A binder for this site on a protein kinase domain-containing protein from grasses (Poaceae) has to satisfy two kinds of chemistry at once. The target's helices present leucines and isoleucines that favor burial, mixed with charged side chains that need water or a polar partner. Every structure and binding outcome here is computed, not measured.

The target sequence: LLLLIIRSGYIAPEYLYRGEISTQSDIYSLGLLIIETTTGEKNQPNQNEPSARDFIENVRQNWTDGRIASRYSMLKANDLQEIKVCIKIGLECVQIDRKKRPSIENIVKRLEGRCAN

The starting design, a 91-residue minibinder: DEEEDEAQEKLDKLAFKLKLVIVSFEEEEDTPEKNYRAMKALIKIAAEIMLLLQDKDISPKIREAAKELLEAVKEFIDELREEEEEEEESQ

Backbone model:
Amino acid sequence: LLLLIIRSGYIAPEYLYRGEISTQSDIYSLGLLIIETTTGEKNQPNQNEPSARDFIENVRQNWTDGRIASRYSMLKANDLQEIKVCIKIGLECVQIDRKKRPSIENIVKRLEGRCAN
Amino acid sequence: DEEEDEAQEKLDKLAFKLKLVIVSFEEEEDTPEKNYRAMKALIKIAAEIMLLLQDKDISPKIREAAKELLEAVKEFIDELREEEEEEEESQ
């Protein structure tokens, strides 16, 4: 179920290194899509790091609330909060432990704004 | 049969939503809010397609059509990102 392989760096680590396929592997790919789309940064795997590990860690460390607000300084508070939710979902999706990744049902519900978060 | 009809209806609705996003993006004034709304809508559509694809009982025809729609969503996201990059350079 590799539905969202846009580039080689979108392949979940369990598939890349162990050949393990699951629906949570597609969640990982969706997470990278969300992160790249909302931050504008591109994951560029190379010979030394074929996975997105370093890219994801860079995003976790640098894309704090202040950095997000800076990129989206023209948006109203509601829209800014929605972007923060999107980035949070993306980062949850790319966790190395696939059991910690949210279900697609949870993701869809949160993107609709039906959760009280 | 009834399950296949429901899946086809969901897929048709998602295809219509993508069409609306594309048309609205091309017709609306070029503002930062326009790009944000389009990107958010496209991410949501992609997630909903993935939800549809989790149903192991949908027909191969619907499954392939859903995959094609997802590819179309990804392609438009890439176009939006390229246009955003060009606008920054032109200042």

The binder meets the target with its second and third helices. Each variant makes several edits to the best design so far, so an outcome belongs to the whole group.

The first variant makes M50W, Q54M, K67L and I77Y. Binder Met50 lies against target Asp26, Ile27, Leu30 and Ile104, Gln54 against Ile104, and Ile77 against Leu33. According to the structural model, the edits greatly decrease binding. No reliable pose emerges; the larger rings may not fit.

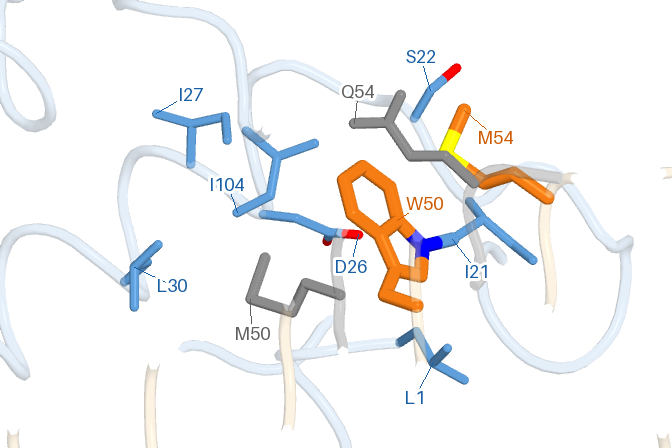
M50W and Q54M near target Ile27, Leu30 and Ile104, with old side chains gray, new ones orange and target residues blue. In every panel, a dashed line is a polar contact in that particular model; the text follows the consensus of the predictions, so the two can differ.

Y36K, M39T and K44H change binder Tyr36, which touches target Leu75, Asp79, Glu82 and Ile83, and the partners of target Thr37 and Glu112. With these edits, the binder is predicted to grip far worse. It finds no convincing placement, perhaps because packing is lost.

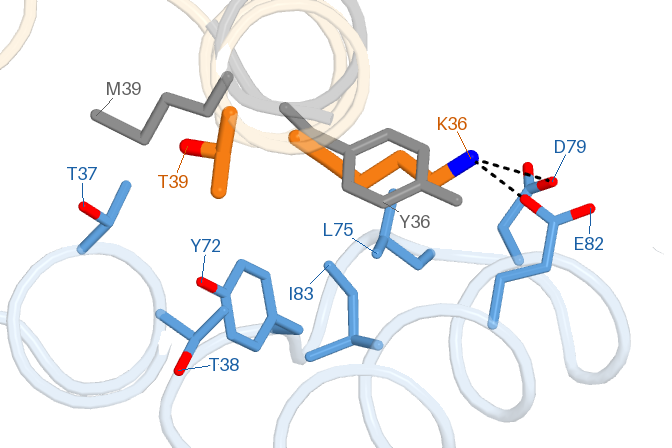
Y36K and M39T near target Thr37, Leu75 and Ile83.

Next come I43M, A47L and E84R. Binder Ile43 rests on target Ile34, Thr37 and Leu111, Ala47 grazes a hydrophobic patch, and Glu84 pairs with target Arg71. With these in place, the modelled binder plausibly binds far worse. Its pose is uncertain, though crowding or charge repulsion could contribute.

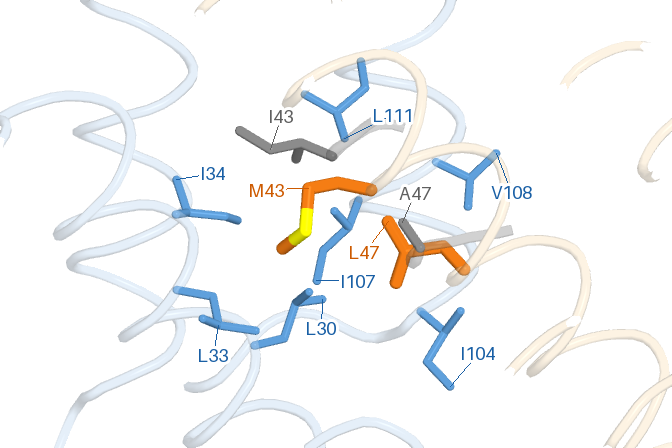
A47L and I43M near target Leu30, Ile34 and Leu111.

P32V, E33W, E48W and R81Y alter residues beside target Met74, Leu75 and Val108, plus binder Arg81, which forms a salt bridge with target Glu36. When they are applied, predicted binding should weaken. Both tryptophans make contacts, but the tyrosine only brushes the target, possibly offsetting them.

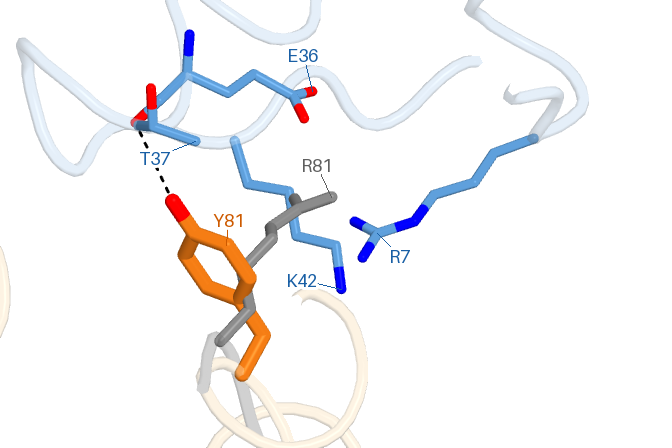
R81Y near target Glu36 and Lys42, with the old binder overlaid on the new pose.

P32E, Y36H and L51A change the partners of target Met74 and Ile83, along with binder Leu51, which covers target Ile104, Glu105 and Val108. The variant shows a large loss in computed affinity. Without a dependable pose, the cause stays open.

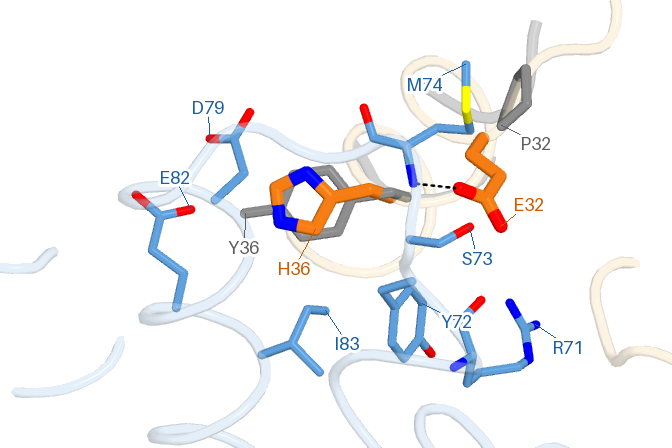
Y36H and P32E near target Met74, Asp79 and Glu82.

In Y36H, R37H, M39K and K40M, binder Tyr36 and Lys40 start with polar bonds to target Glu82, Met39 touches target Thr37, and Arg37 has no steady partner. According to the model, binding increases, and all four edits carry forward. His36 keeps the hydrogen bond to target Glu82, His37 bonds to Asp79, Lys39 still touches Thr37, and Met40 lies against Glu82 and Cys86. The new packing and hydrogen bond may outweigh the lost salt bridge.

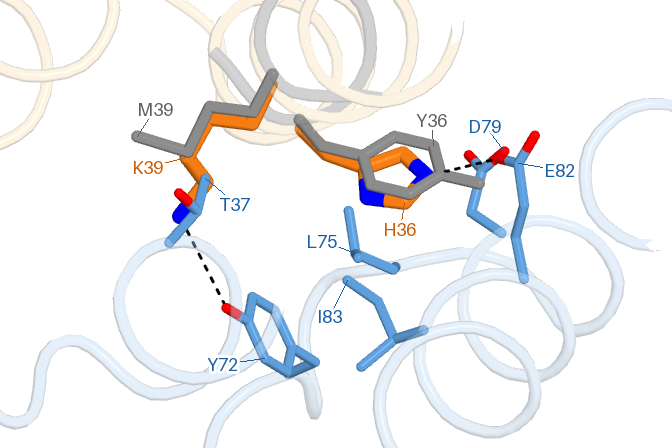
Y36H and M39K near target Thr37, Asp79 and Glu82.

P32I, K39V, L70I and E71F replace the partners of target Met74, Thr37 and Leu4, and an unengaged glutamate. With them, the binder is expected to grip worse. Binder Ile32 and Val39 only skim the surface and His36 loses its hydrogen bond, suggesting that this end of the helix loosens.

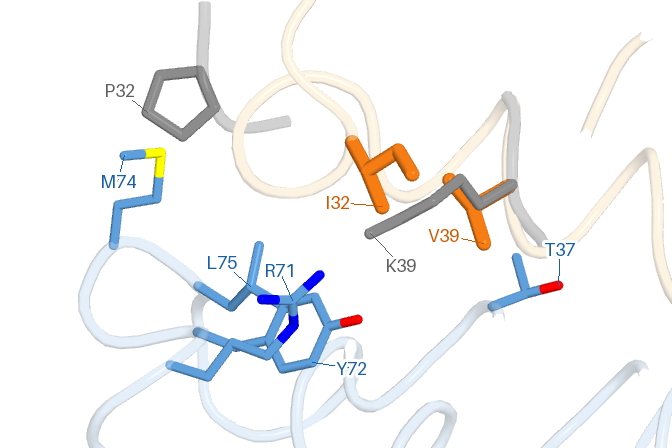
K39V and P32I near target Thr37, Arg71 and Met74.

E33R, I43V and R81Y alter binder Glu33, which grazes target Asp79, and the partners of target Ile34 and Glu36. With these in place, the modelled binder plausibly binds worse. Arg33 gains a salt bridge to target Asp79, Val43 keeps its neighbors, and Tyr81 lies on target Gly40 to Lys42. The contacts offer no clear cause.

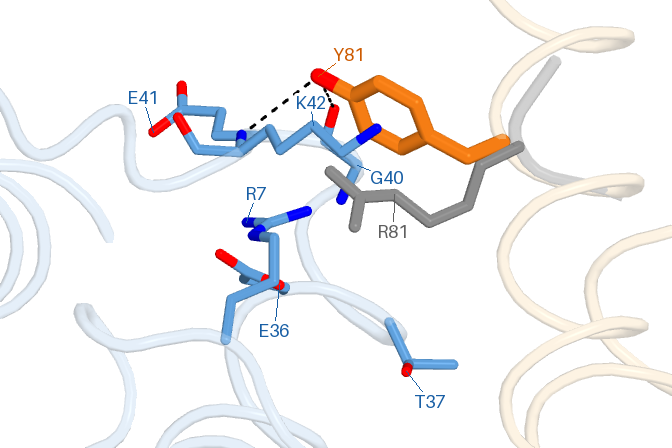
R81Y near target Gly40, Glu41 and Lys42.

E48W, Q54Y and E71M replace an acid near target Glu112, a glutamine on target Ile104, and a free glutamate. When they are applied, predicted binding should stay about level. Trp48 bonds to target Glu112 and Tyr54 reaches target Thr23, so extra contacts need not bring a gain.

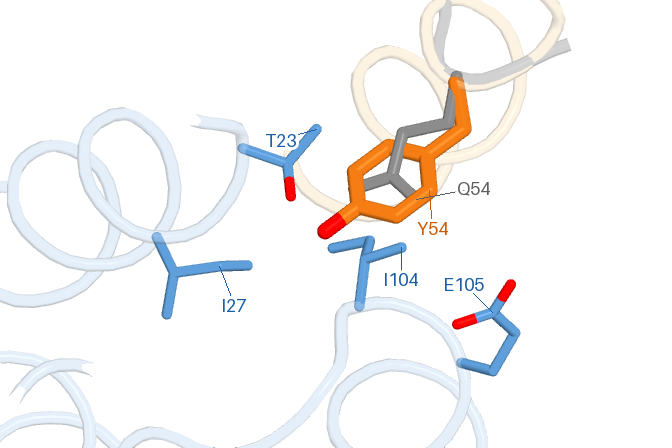
Q54Y near target Thr23 and Ile104.

M40L, A47G and E84D change residues beside target Cys86, Val108 and Arg71, respectively. The variant shows a loss in predicted affinity. Binder Leu40 and Asp84 keep their partners, but Gly47 touches less and His36 loses its hydrogen bond. Glycine may also destabilize the helix.

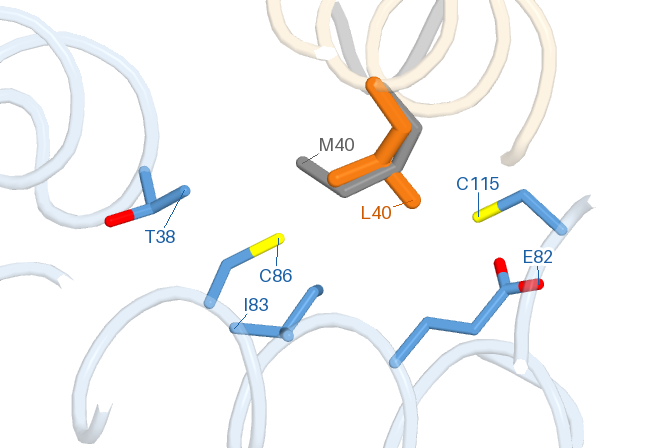
M40L near target Glu82 and Cys86.

K44M, K67D, L70F and R81F remove salt bridges to target Glu82 and Glu36 and change the partners of target Leu1 and Leu4. According to the model, binding decreases. All four new residues touch the target, including Met44 on Leu111 and Phe81 on Glu36; nonpolar groups may suit these charged surroundings poorly.

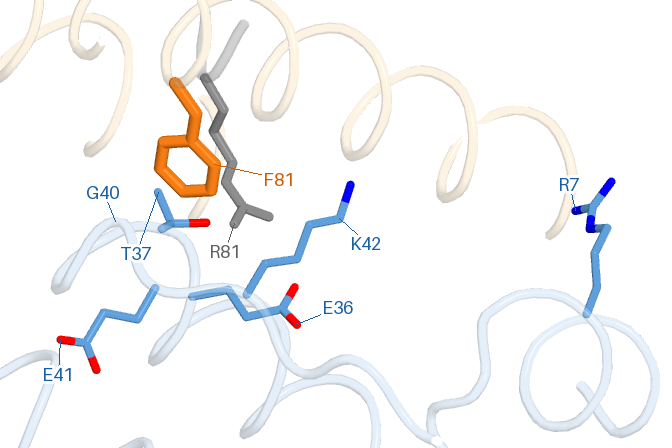
R81F near target Glu36, Thr37 and Gly40.

E33V, E75D and I77N alter two scarcely engaged acids and binder Ile77, which rests on target Leu33 and Thr37. With them, the binder is predicted to grip about the same. Asn77 hydrogen-bonds to target Thr37, perhaps compensating as binder Arg81 loses its salt bridge. The edits are not kept.

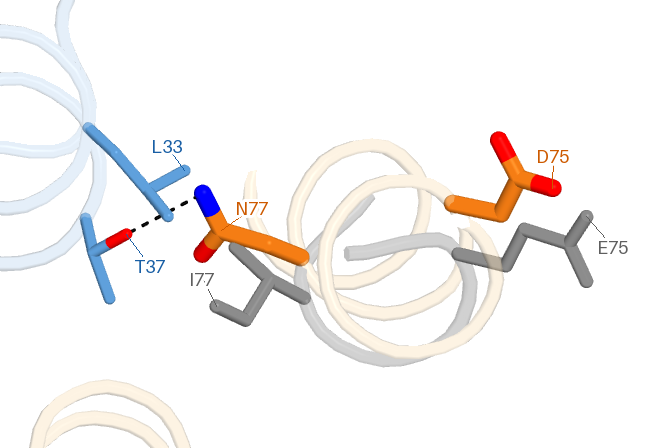
I77N and E75D with target Leu33 and Thr37.

E33D, K39R, I43N and E48V change residues near target Asp79, Thr37, Ile34 and Glu112, respectively. With these in place, the modelled binder plausibly binds far worse. Asp33 sits by the like-charged target Asp79, and Asn43 no longer reaches target Leu111. Burying a polar amide against target Ile34 is probably costly.

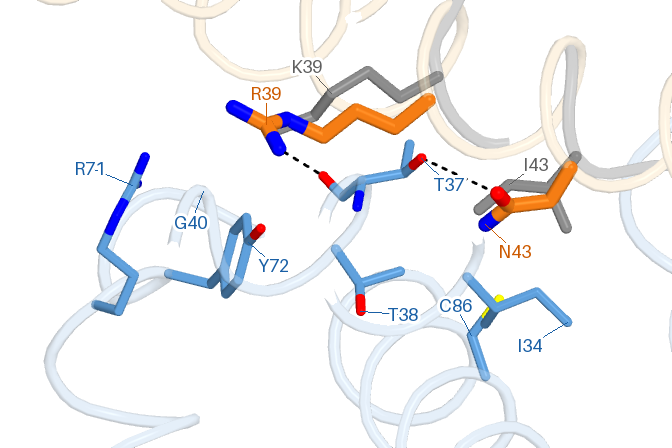
I43N and K39R near target Ile34 and Thr37.

H36F, L51E, K74I and I77N replace partners of target Glu82, Val108, Ile6 and Thr37, respectively. When they are applied, predicted binding should persist roughly unchanged. Phe36 still covers target Leu75 and Ile83, and Glu51 still touches target Ile104 and Val108. Preserved packing may explain the tolerance.

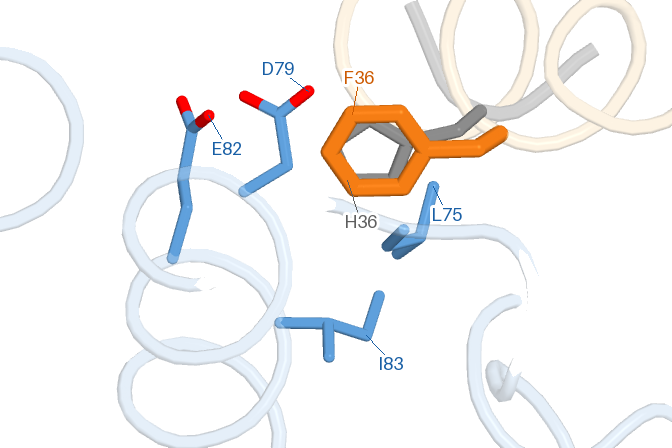
H36F near target Leu75, Glu82 and Ile83.

H37K, K39W, M40G and K44Y alter residues touching target Asp79, Thr37, Cys86 and Glu82, respectively. The variant shows a large loss in computed affinity. The new rings find partners, but binder Lys37 and Gly40 have none and Ile43 slips off target Thr37 and Leu111. Bulk beside a new gap may unseat the helix.

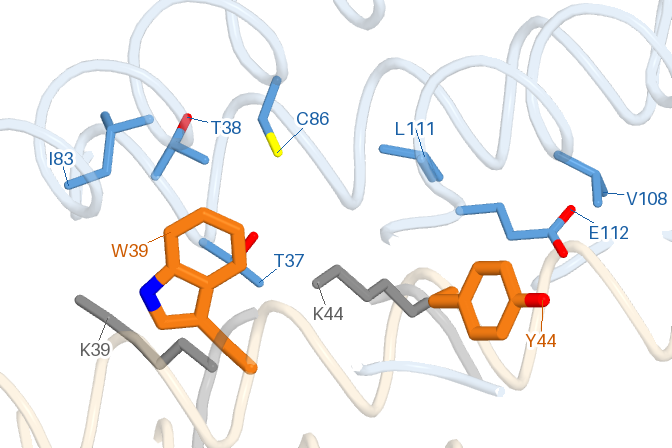
K39W and K44Y near target Thr37, Ile83 and Leu111.

H36T, H37N, A47V and I77T change the histidines bonded to target Glu82 and Asp79, the alanine grazing target Leu30, and the isoleucine on target Leu33. According to the model, binding is essentially unaffected. Val47 settles against target Leu30, Ile107, Val108 and Leu111, possibly balancing the lost hydrogen bonds.

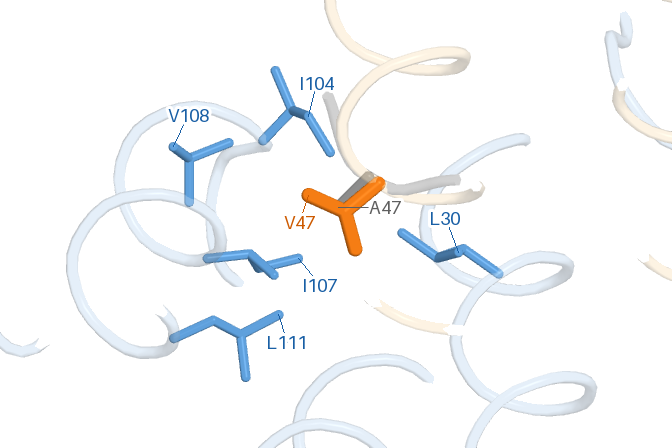
A47V near target Leu30, Ile107 and Leu111.

In P32E, I77N and E88Y, binder Pro32 starts on target Met74, Ile77 on Leu33 and Thr37, and Glu88 paired with Arg71. With these edits, the binder is predicted to grip better, and they carry forward. Glu32 spans target Tyr72, Met74 and Leu75 and bonds to the Met74 backbone; Asn77 bonds to target Thr37, and Tyr88 leans on target Arg71. A fuller hold on the loop may help, although P32E also appears in an earlier losing group.

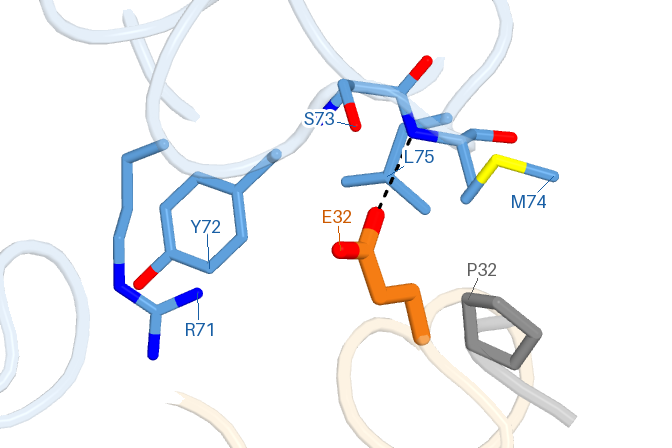
P32E near target Tyr72, Met74 and Leu75.

D1S, K34F, H36Y and K44R change two unengaged residues and the partners of target Glu82 and Leu111. With these in place, the modelled binder plausibly binds worse. Tyr36 and Arg44 add polar bonds, but binder Glu32 loses much of its hold on the loop, which may cost more.

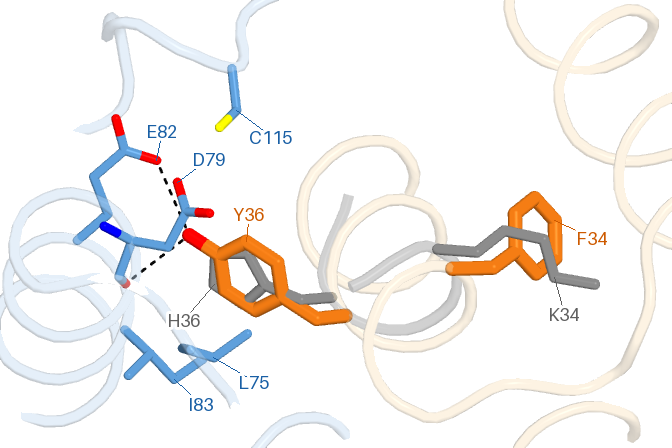
H36Y and K34F with target Leu75, Asp79 and Glu82.

K44H, D78E and E85Y alter a lysine on target Leu111 and acids paired with target Arg7 and Arg71. When they are applied, predicted binding should weaken. Binder His44 and Glu78 add contacts, while Tyr85 only grazes target Gly40. Binder Glu84 takes over the bridge to target Arg71, leaving the loss poorly explained.

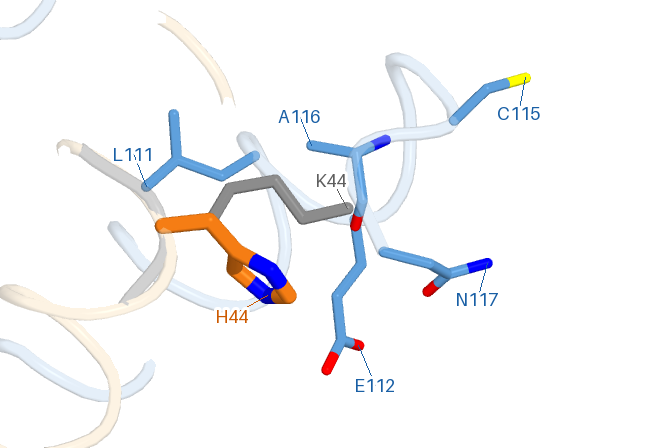
K44H near target Leu111 and Ala116.

The best design overall combines P32E, Y36H, R37H, M39K, K40M, I77N and E88Y. It is predicted to bind far better than the start, with a confidently modelled interface.

Its sequence: DEEEDEAQEKLDKLAFKLKLVIVSFEEEEDTEEKNHHAKMALIKIAAEIMLLLQDKDISPKIREAAKELLEAVKEFNDELREEEEEEYESQ

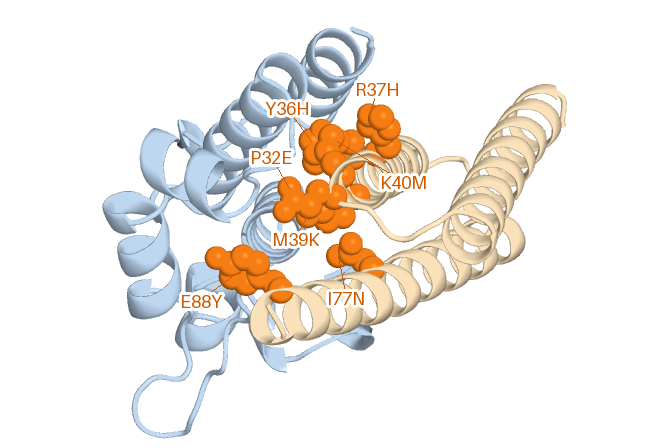
The final complex, with the target pale blue, the binder pale orange and side chains that differ from the start as orange spheres.

The predictions favor a hydrophobic center, with binder Ile43 on target Ile34 and Leu111, and Met50 and Leu51 around target Ile104. Binder position 47 suits alanine or valine, and position 40 a methionine reaching target Cys86. Position 36 should cover target Leu75 and Ile83, as histidine, phenylalanine and threonine all do.

Around that center, the models favor mostly polar partners: binder Glu32 on the target's Met74 loop, Lys39 and Asn77 at target Thr37, Asp78 at target Arg7, and Glu85 and Tyr88 at target Arg71. They disfavor variants that replace binder Ile43 or Lys44, put an aromatic ring at 81, or introduce glycine into the second helix, though none of these changes is tested alone.